# Tuning an antibody Fv against an ArsR family regulator

Target, an ArsR family transcriptional regulator from Haliscomenobacter: MNTSKQNRFFTEGEKVSKAIGILELLCHPETSAVLRCLREWPEAAWVDLLIHTRLDADLLQHRLEMMEQAGLINKEGKEYSPSFSISQSKLRKVSALVR

Starting Fv: VH: EVQLQESGPSLVKPSQTLSLTCSVTGDPDPNDLISWIRKFPGNKLEYMGYIVNKSHIFYHPSLKSRISITRDTSKNQYYLQLNSVTTEDTATYYCASEWDGVWGAGTTVTVSS VL: DIVLTQSPATLSVTPGDSVSLSCRASQSVHNFLHWYQQKSHESPRLLIKYANQLDSGIPSRFSGSGSGTDFTLSINSVETEDFGMYFCQQTKEFPFTFGGGTKLEIK

Modelled complex:
């Protein structure tokens, strides 16, 4: 029981910490702008995201890297022509943790 | 309201460098993505590359060794350099604003001895 | 590179006819397919973006459809000002590529 509670407690603490980090990322208006685009265009190239969001290119690139590292989006395709899509499974996992 | 105009030489000799200027007027956005596209004889279009700021410049892989795209934000001007040209580089060259979907009028460049 | 094949190469019609122009991609471009019009001695004009979105100021007789590899530009009731070249472009992956064009000409 103590070992089981301890293991569950650590696992829940790790999930909560990751969820807080993702929620902080989601508070940035740039993150919201990207997600709005990807809801309308389920897969989009970097150039299309830049054009539609009208964000600064350096900020957009940094934000996409953070969102990918957090697992909020998937990056596919060639290095010089990546495409991005929302990770629905990750958003569902984050939502379950903060309910 | 954004207007683009290409300028430069109409004739360039083989092995020389082609240099073109794109002047942007109206209400340009400094974060706009400016592209260079060329149209060969026979109506083939080729996307050469784009620039959005000095750190986000992208070139067609076949041109990467001899192309340079740069900008001067104080003048709202963008520059294309294409080194070591051959007759196969004869084309009409366009610059375009991706945010507004507007192309310049184009400038025809002939590469000939 | 993604190859875009446009057909037919030339389409001869009478004003008032309705026409469809085809663009086929060598691999899926999802909806990252755009249509341009270019009249003689003019620069290209964007008509349709993202397969089916009419660009601002483009007449509603133009429409686009398709996804993946097969795309169609439709012109309902061709007008005399519509004659010229039509190109498709993909922006799914770099280098972005254009189709070879369809010439729409008066019969």
């Amino acid at each position: 029981m103590n070992t089981s509670k301890q293991n569950r407690f650590f696992t829940e603490g790790e999930k909560v910490s990751k969820a807080i980090g993702i929620l902080e990322l989601l508070c940035h208006p740039e993150t919201s702008a990207v997600l709005r685009c990807l809801r309308e265009w389920p897969e989009a190239a970097w150039v299309d995201l830049l054009i539609h969001t009208r964000l600064d290119a350096d900020l957009l690139q940094h934000r996409l890297e953070m969102m990918e590292q957090a697992g909020l989006i998937n990056k596919e395709g060639k290095e010089y022509s990546p495409s991005f899509s929302i990770s629905q499974s990750k958003l569902r996992k984050v939502s379950a943790l903060v309910r | 309201e954004v207007q683009l105009q290409e300028s430069g030489p109409s004739l360039v000799k083989p092995s020389q460098t082609l240099s073109l200027t794109c002047s942007v007027t109206g209400d340009p956005d400094p974060n706009d993505l400016i592209s260079w596209i060329r149209k060969f004889p026979g109506n083939k279009l080729e996307y050469m590359g784009y620039i959005v700021n000095k750190s986000h410049i992208f070139y067609h892989p076949s041109l990467k060794s001899r192309i340079s795209i740069t900008r001067d934000t104080s003048k709202n001007q963008y520059y294309l350099q294409l080194n070591s040209v051959t007759t196969e580089d004869t084309a009409t060259y366009y610059c375009a604003s991706e945010w507004d979907g507007v192309w310049g009028a184009g400038t025809t460049v002939t590469v000939s001895s | 590179d993604i190859v875009l094949t446009q057909s037919p190469a030339t389409l001869s019609v009478t004003p008032g006819d309705s026409v469809s122009l085809s663009c086929r991609a060598s691999q899926s471009v999802h909806n990252f397919l755009h249509w341009y019009q270019q009249k003689s001695h003019e620069s290209p004009r964007l008509l349709i973006k993202y397969a089916n979105q009419l660009d601002s100021g483009i007449p509603s007789r133009f429409s686009g459809s398709g996804s993946g590899t097969d795309f169609t530009l439709s012109i309902n009731s061709v007008e005399t000002e519509d004659f010229g070249m039509y190109f498709c472009q993909q922006t799914k992956e770099f280098p972005f590529t254009f189709g070879g064009g369809t010439k729409l000409e008066i019969k």

The site centers on a helical stretch of the target, where hydrophobic W46, V47, L50 and I51 lie beside acidic D48. Around it are W41 and E43, the segment from R54 to Q61, and a loop bearing Y80 and S81. Binder residues are labeled VH or VL and numbered sequentially along each chain; unlabeled residues belong to the target. All structures and outcomes here are computed, not measured.

## Candidate 1

VH N53L/F58I alters CDR-H2, where VH N53 grazes A57 and D58, and VH F58 rests against Y80. The pair is predicted to be damaging and is discarded. The complex cannot be modeled reliably, though losing an aromatic partner for Y80 is one possible cause.

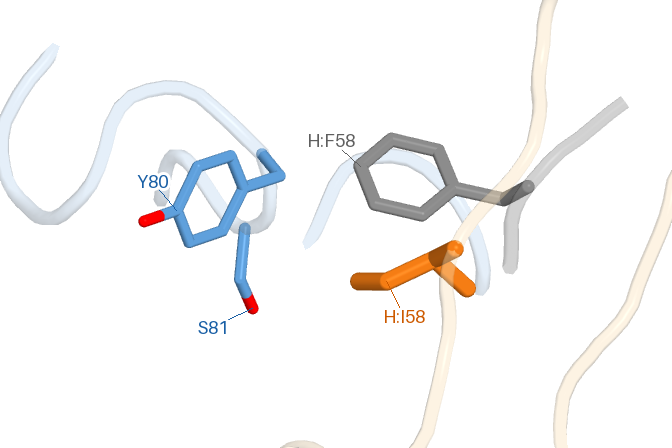
VH F58I near Y80 and S81, with the old side chain gray, the new one orange and target residues blue. Dashes in these pictures mark polar contacts in a single prediction; a bond that most other predictions lack is treated as absent in the text.

## Candidate 2

VH L33F/V52F is combined with VL Q53N. VH L33 touches V47, VH V52 meets L50 and A57, and VL Q53 has no stable contact. The prediction is that these mutations are damaging, so they are dropped. The binding geometry is uncertain; the added rings may crowd the helix.

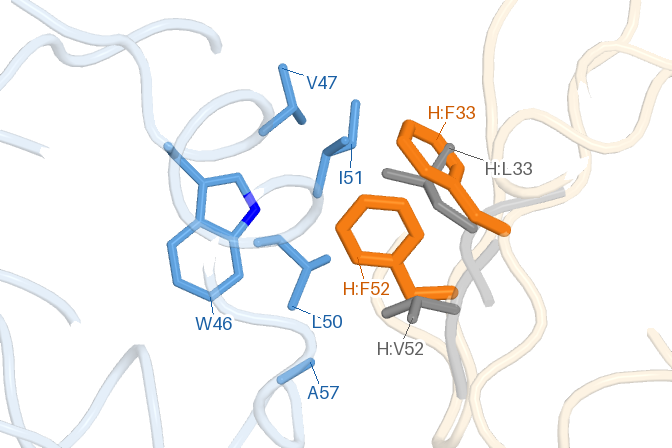
VH V52F and L33F beside W46, V47, L50, I51 and A57.

## Candidate 3

VL K92Q/E93S/F94Y rewrites part of CDR-L3. The two charged residues only brush the target, while VL F94 lies against Y80 and S81 and hydrogen-bonds to S81 through its backbone. The set is predicted to be damaging and is left behind. Without a dependable structure, the cause remains open.

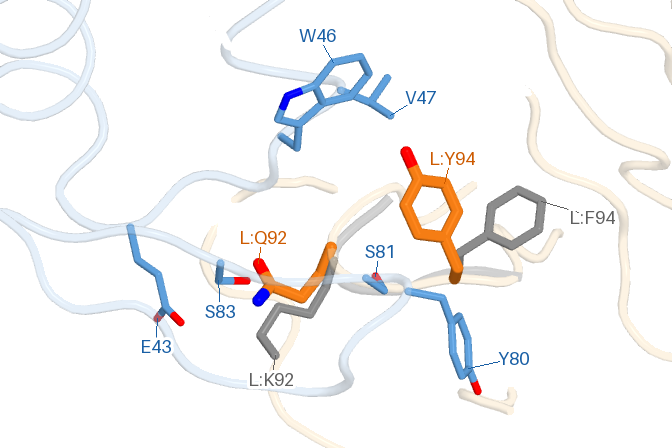
VL K92Q and F94Y, overlaid on the earlier design's pose, near E43, Y80, S81 and S83.

## Candidate 4

In VL N31Y/F32H/F94L, the outgoing VL N31 touches W41, VL F32 covers E43, A44 and D48, and VL F94 sits at Y80 and S81. Predicted to be advantageous, this becomes the best design so far.

VL Y31 reaches both W41 and P42, VL H32 hydrogen-bonds to D48, and VL L94 preserves the old contacts. A polar ring plausibly suits the acidic patch better than phenylalanine, although the three mutations cannot be credited separately.

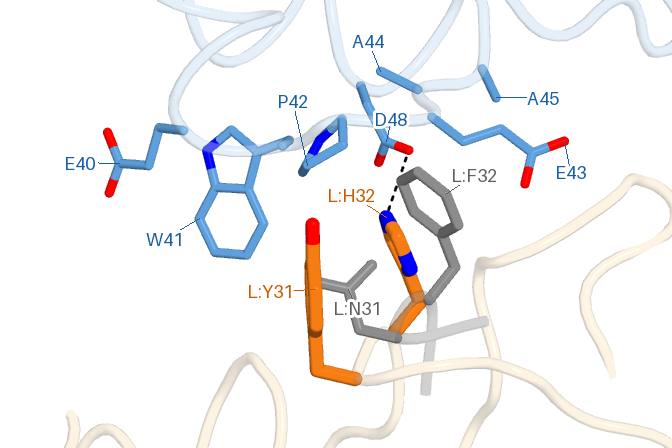
VL F32H and N31Y facing W41, P42, E43, A44 and D48.

## Candidate 5

VH V52F/S55R comes with VL L94Q. VH V52 contacts L50 and A57, VH S55 hydrogen-bonds to D58, and VL L94 leans on Y80 and S81. The combination is predicted to be severely damaging and is rejected. No trustworthy pose emerges. Bulk at VH 52 is again a suspect, as is a polar amide against Y80.

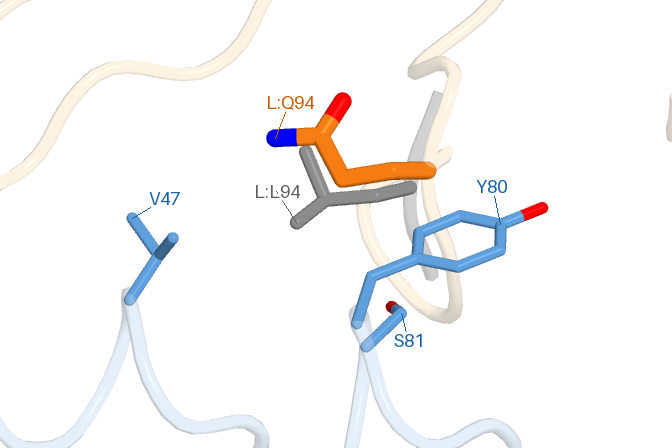
VL L94Q near V47, Y80 and S81.

## Candidate 6

VH S55R alone replaces the serine that hydrogen-bonds to D58. It is predicted to be tolerated, with no clear gain, and is not adopted. Arginine forms a salt bridge with D58, whose benefit may be offset by the cost of desolvating the charges. By itself, this mutation does not account for candidate 5.

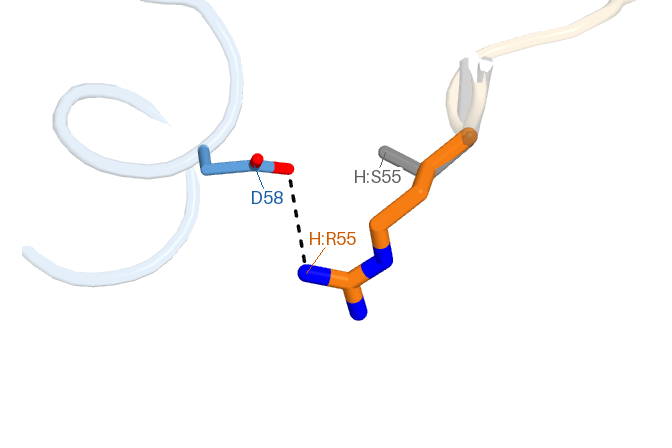
VH S55R beside D58.

## Candidate 7

VH S55R/E98A pairs the same mutation at D58 with one in CDR-H3, where VH E98 lies against I51. Together they are predicted to be advantageous, and both are carried forward.

The salt bridge returns, VH A98 still touches I51, and VH N31 gains hydrogen bonds to the backbone of L55 and A57. Since VH S55R alone is neutral, VH E98A appears to make the difference, by itself or with the arginine. Removing a carboxylate from a hydrophobic contact is a likely reason.

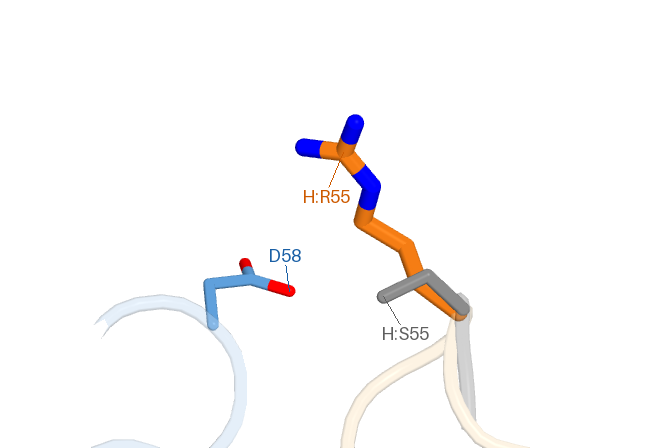
VH S55R and its target neighbor D58.

## Candidate 8

VH Y50N joins VL L94I/F96S. VH Y50 contacts W46 and V47, VL F96 also meets V47, and VL L94 adjoins Y80 and S81. The result is predicted to be severely damaging, and none of it is kept.

VL I94 retains the leucine's contacts, but VH N50 and VL S96 both disengage, and VL H30 no longer nestles against E43. The short polar side chains probably leave the hydrophobic surface around V47 poorly covered.

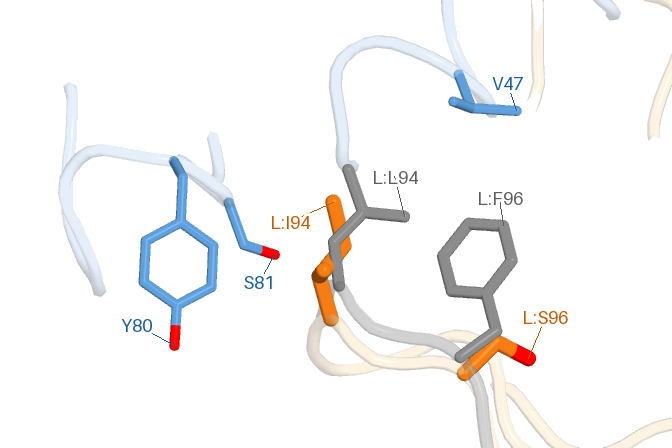
VL L94I and F96S near V47, Y80 and S81.

## Candidate 9

VH N31Y/Y50W/F58L changes the asparagine bonded to the L55 and A57 backbone, the tyrosine on W46 and V47, and the phenylalanine on Y80. These mutations are predicted to be damaging, so the best design so far stands.

VH Y31 touches D56 but loses the backbone bonds, and VH L58 scarcely reaches Y80. VH W50 extends to Y80 and new hydrogen bonds appear elsewhere in CDR-H2, apparently without making up for the losses.

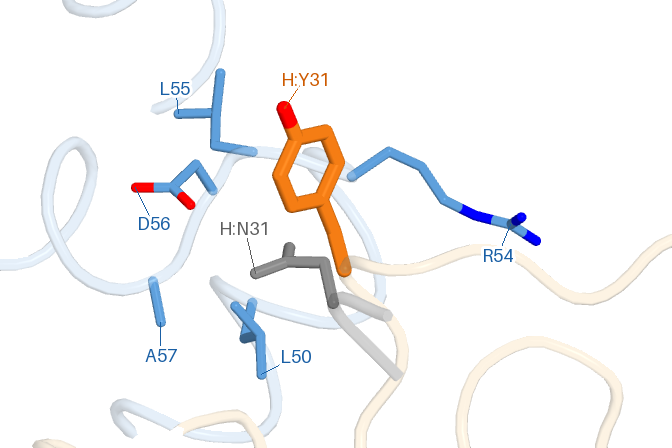
VH N31Y near L50, R54, L55, D56 and A57.

## Candidate 10

VH Y50K replaces the ring that rests on W46 and V47. The prediction is that lysine is tolerated, leaving the ranking about level, and tyrosine stays.

VH K50 gives up W46 but still touches V47, presumably through its long aliphatic stem. Elsewhere, VH V52 loses L50, while VH N53 bonds to D58 and VL K92 to S83. An aromatic ring therefore seems dispensable here.

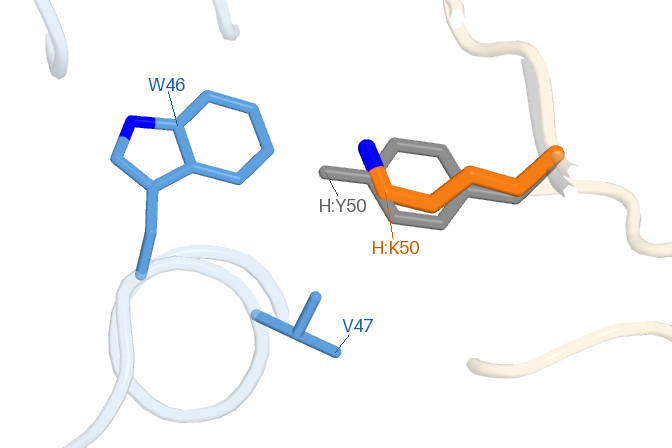
VH Y50K beside W46 and V47.

## Candidate 11

VH K54E reverses the charge of a CDR-H2 residue that has no lasting contact with the target. It is predicted to be advantageous and enters the best design so far. The glutamate makes no lasting contact either, so direct interactions do not explain the gain. An effect on loop conformation or longer-range electrostatics is possible.

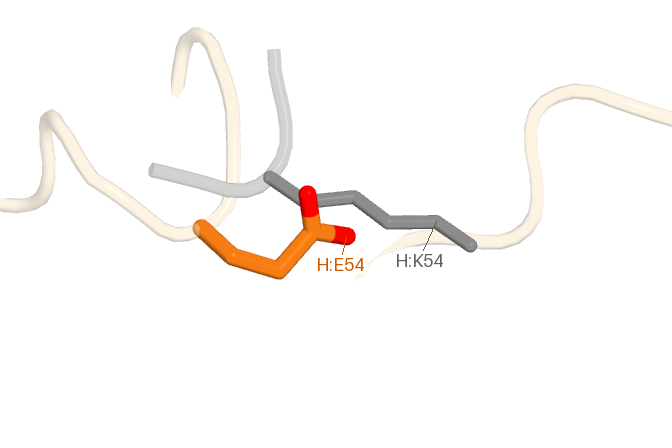
VH K54E, with no target residue close enough to be drawn.

## Candidate 12

VH L33P/W99F accompanies VL Y31F. VH L33 now touches V47 and L50, VH W99 lies on I51 and R54, and VL Y31 meets W41 and P42. Predicted to be tolerated but no better, the set is not retained.

Both new VH residues keep those contacts, and VH F99 adds a backbone hydrogen bond to R54. VL H32 bonds to the E43 backbone, while VL F31 largely withdraws from W41 and P42. Gains and losses may cancel.

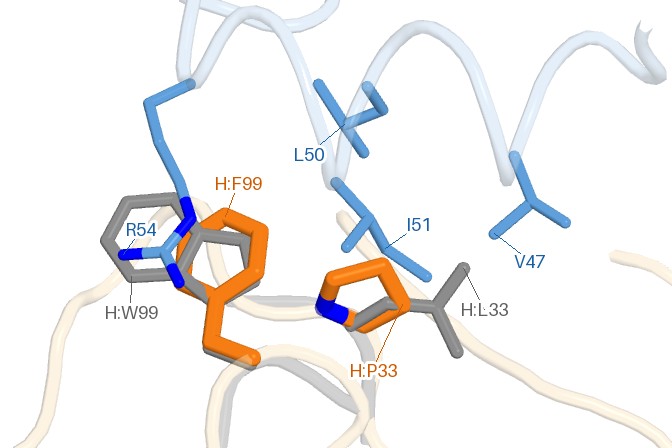
VH W99F and L33P along V47, L50, I51 and R54.

## Candidate 13

VH W99F/G101P is combined with VL H30S. VH W99 contacts I51 and R54, VH G101 has no steady partner, and VL H30 touches and hydrogen-bonds to E43. This combination is predicted to be advantageous, and all three mutations are kept.

VH F99 fits against L50 as well as I51 and R54, with a backbone bond to R54. VL S30 hardly touches E43, but VL H32 bonds to that residue's backbone. VH P101 makes no stable contact and may stiffen CDR-H3. VH W99F also occurs in the neutral candidate 12, so it cannot simply be given the credit.

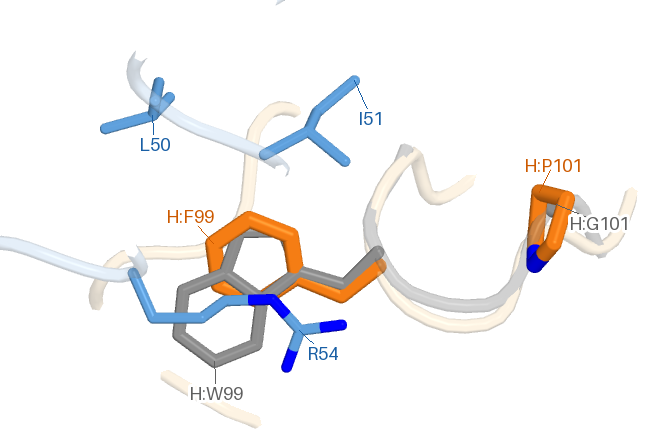
VH W99F and G101P, shown with L50, I51 and R54.

## Candidate 14

VL L94M exchanges the leucine at Y80 and S81 for a more flexible side chain. Methionine is predicted to be tolerated, with little change, and leucine remains. The packing and the backbone bond to S81 both persist, as might be expected of a similarly hydrophobic residue.

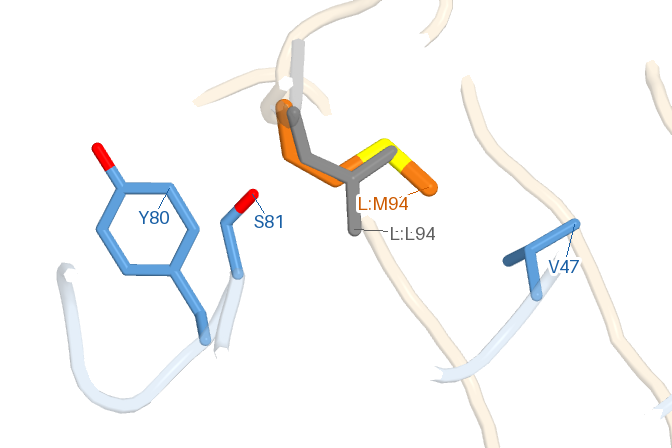
VL L94M near V47, Y80 and S81.

## Candidate 15

VH L33Y enlarges the residue touching V47 and L50. It is predicted to be tolerated without improving the design, and is set aside. Tyrosine additionally reaches I51, and VH N31 gains contacts with R54 and L55, yet more contact brings no evident benefit. The room for a ring here shifts suspicion in candidate 2 toward VH V52F.

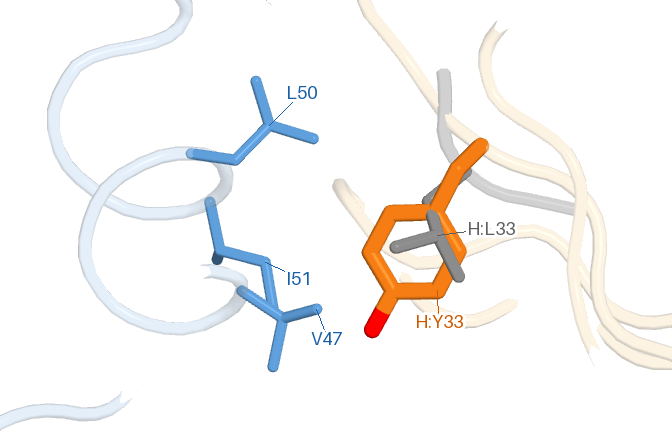
VH L33Y against V47, L50 and I51.

## Candidate 16

VH R55L/F58L/F99Y alters the salt bridge to D58, the ring on Y80, and the ring on L50, I51 and R54. The mutations are predicted to be damaging and are not taken up.

VH L55 only skims D58, and VH L58 loses Y80. VH Y99 adds a hydrogen bond to the R54 backbone but gives up L50, while VL F96 comes away from V47. Poorer hydrophobic packing and the lack of a polar partner at VH 55 for D58 may both contribute.

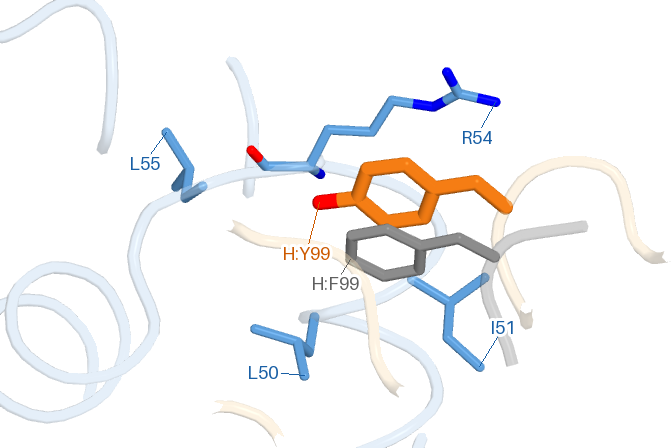
VH F99Y near L50, I51, R54 and L55.

## Candidate 17

VH Y50S/F58L is paired with VL P95L. VH Y50 contacts V47, VH F58 contacts Y80, and VL P95 grazes Y80. The prediction is a damaging one, leaving the best design so far unchanged.

VH L58 still meets Y80, but VH S50 and VL L95 make no stable contact. VL F96 also loses V47, and VH L33 and V52 lose L50. Despite a new salt bridge from VL E93 to K78, the hydrophobic center appears to loosen.

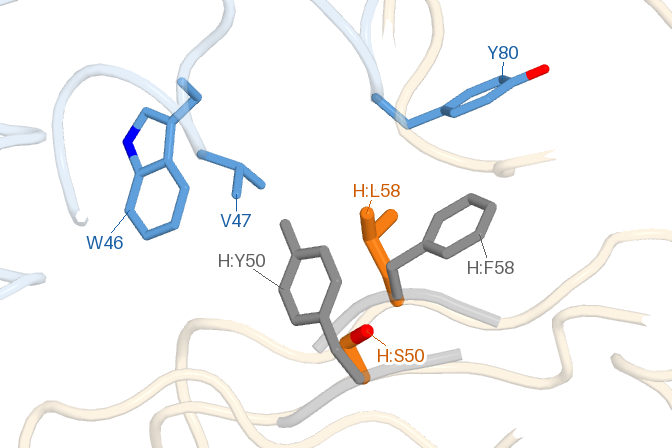
VH F58L and Y50S near W46, V47 and Y80.

## The resulting design

Candidate 13 is the best overall: VH: EVQLQESGPSLVKPSQTLSLTCSVTGDPDPNDLISWIRKFPGNKLEYMGYIVNERHIFYHPSLKSRISITRDTSKNQYYLQLNSVTTEDTATYYCASAFDPVWGAGTTVTVSS VL: DIVLTQSPATLSVTPGDSVSLSCRASQSVSYHLHWYQQKSHESPRLLIKYANQLDSGIPSRFSGSGSGTDFTLSINSVETEDFGMYFCQQTKELPFTFGGGTKLEIK

It carries VH K54E/S55R/E98A/W99F/G101P and VL H30S/N31Y/F32H/F94L. It is predicted to bind far better than the starting Fv, and its interface is modeled with confidence.

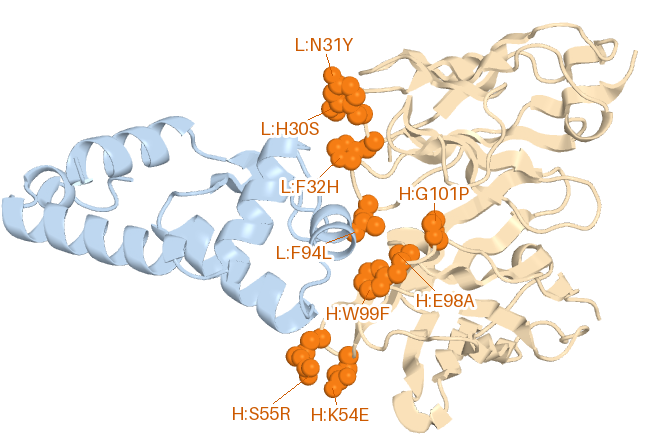
The final complex, with the target pale blue, the binder pale orange and side chains that differ from the start shown as orange spheres.

## What this target wants

The predictions favor hydrophobic cover over W46, V47, L50 and I51, supplied by VH L33, Y50, V52, A98 and F99 and by VL F96. VH 33 accepts several shapes, and VH 50 seems to need enough length to reach V47, as tyrosine and lysine do. At Y80, they favor VH F58 alongside a hydrophobic residue such as leucine or methionine at VL 94, whose backbone bonds to S81.

The acidic rim suits hydrogen-bond donors and positive charges. VH R55 and H56 engage D58, VL H32 and Y50 engage D48, and VL K92 pairs with E43. VH N31 bonds to the backbone of L55 and A57, and glutamate is favored over lysine at VH 54 despite making no steady contact.

The predictions argue against a carboxylate beside I51, short polar residues facing V47, phenylalanine at VH 52, and leucine or isoleucine at VH 58. Each of these warnings rests on mutations made in groups, so it is less certain than a result from a single mutation.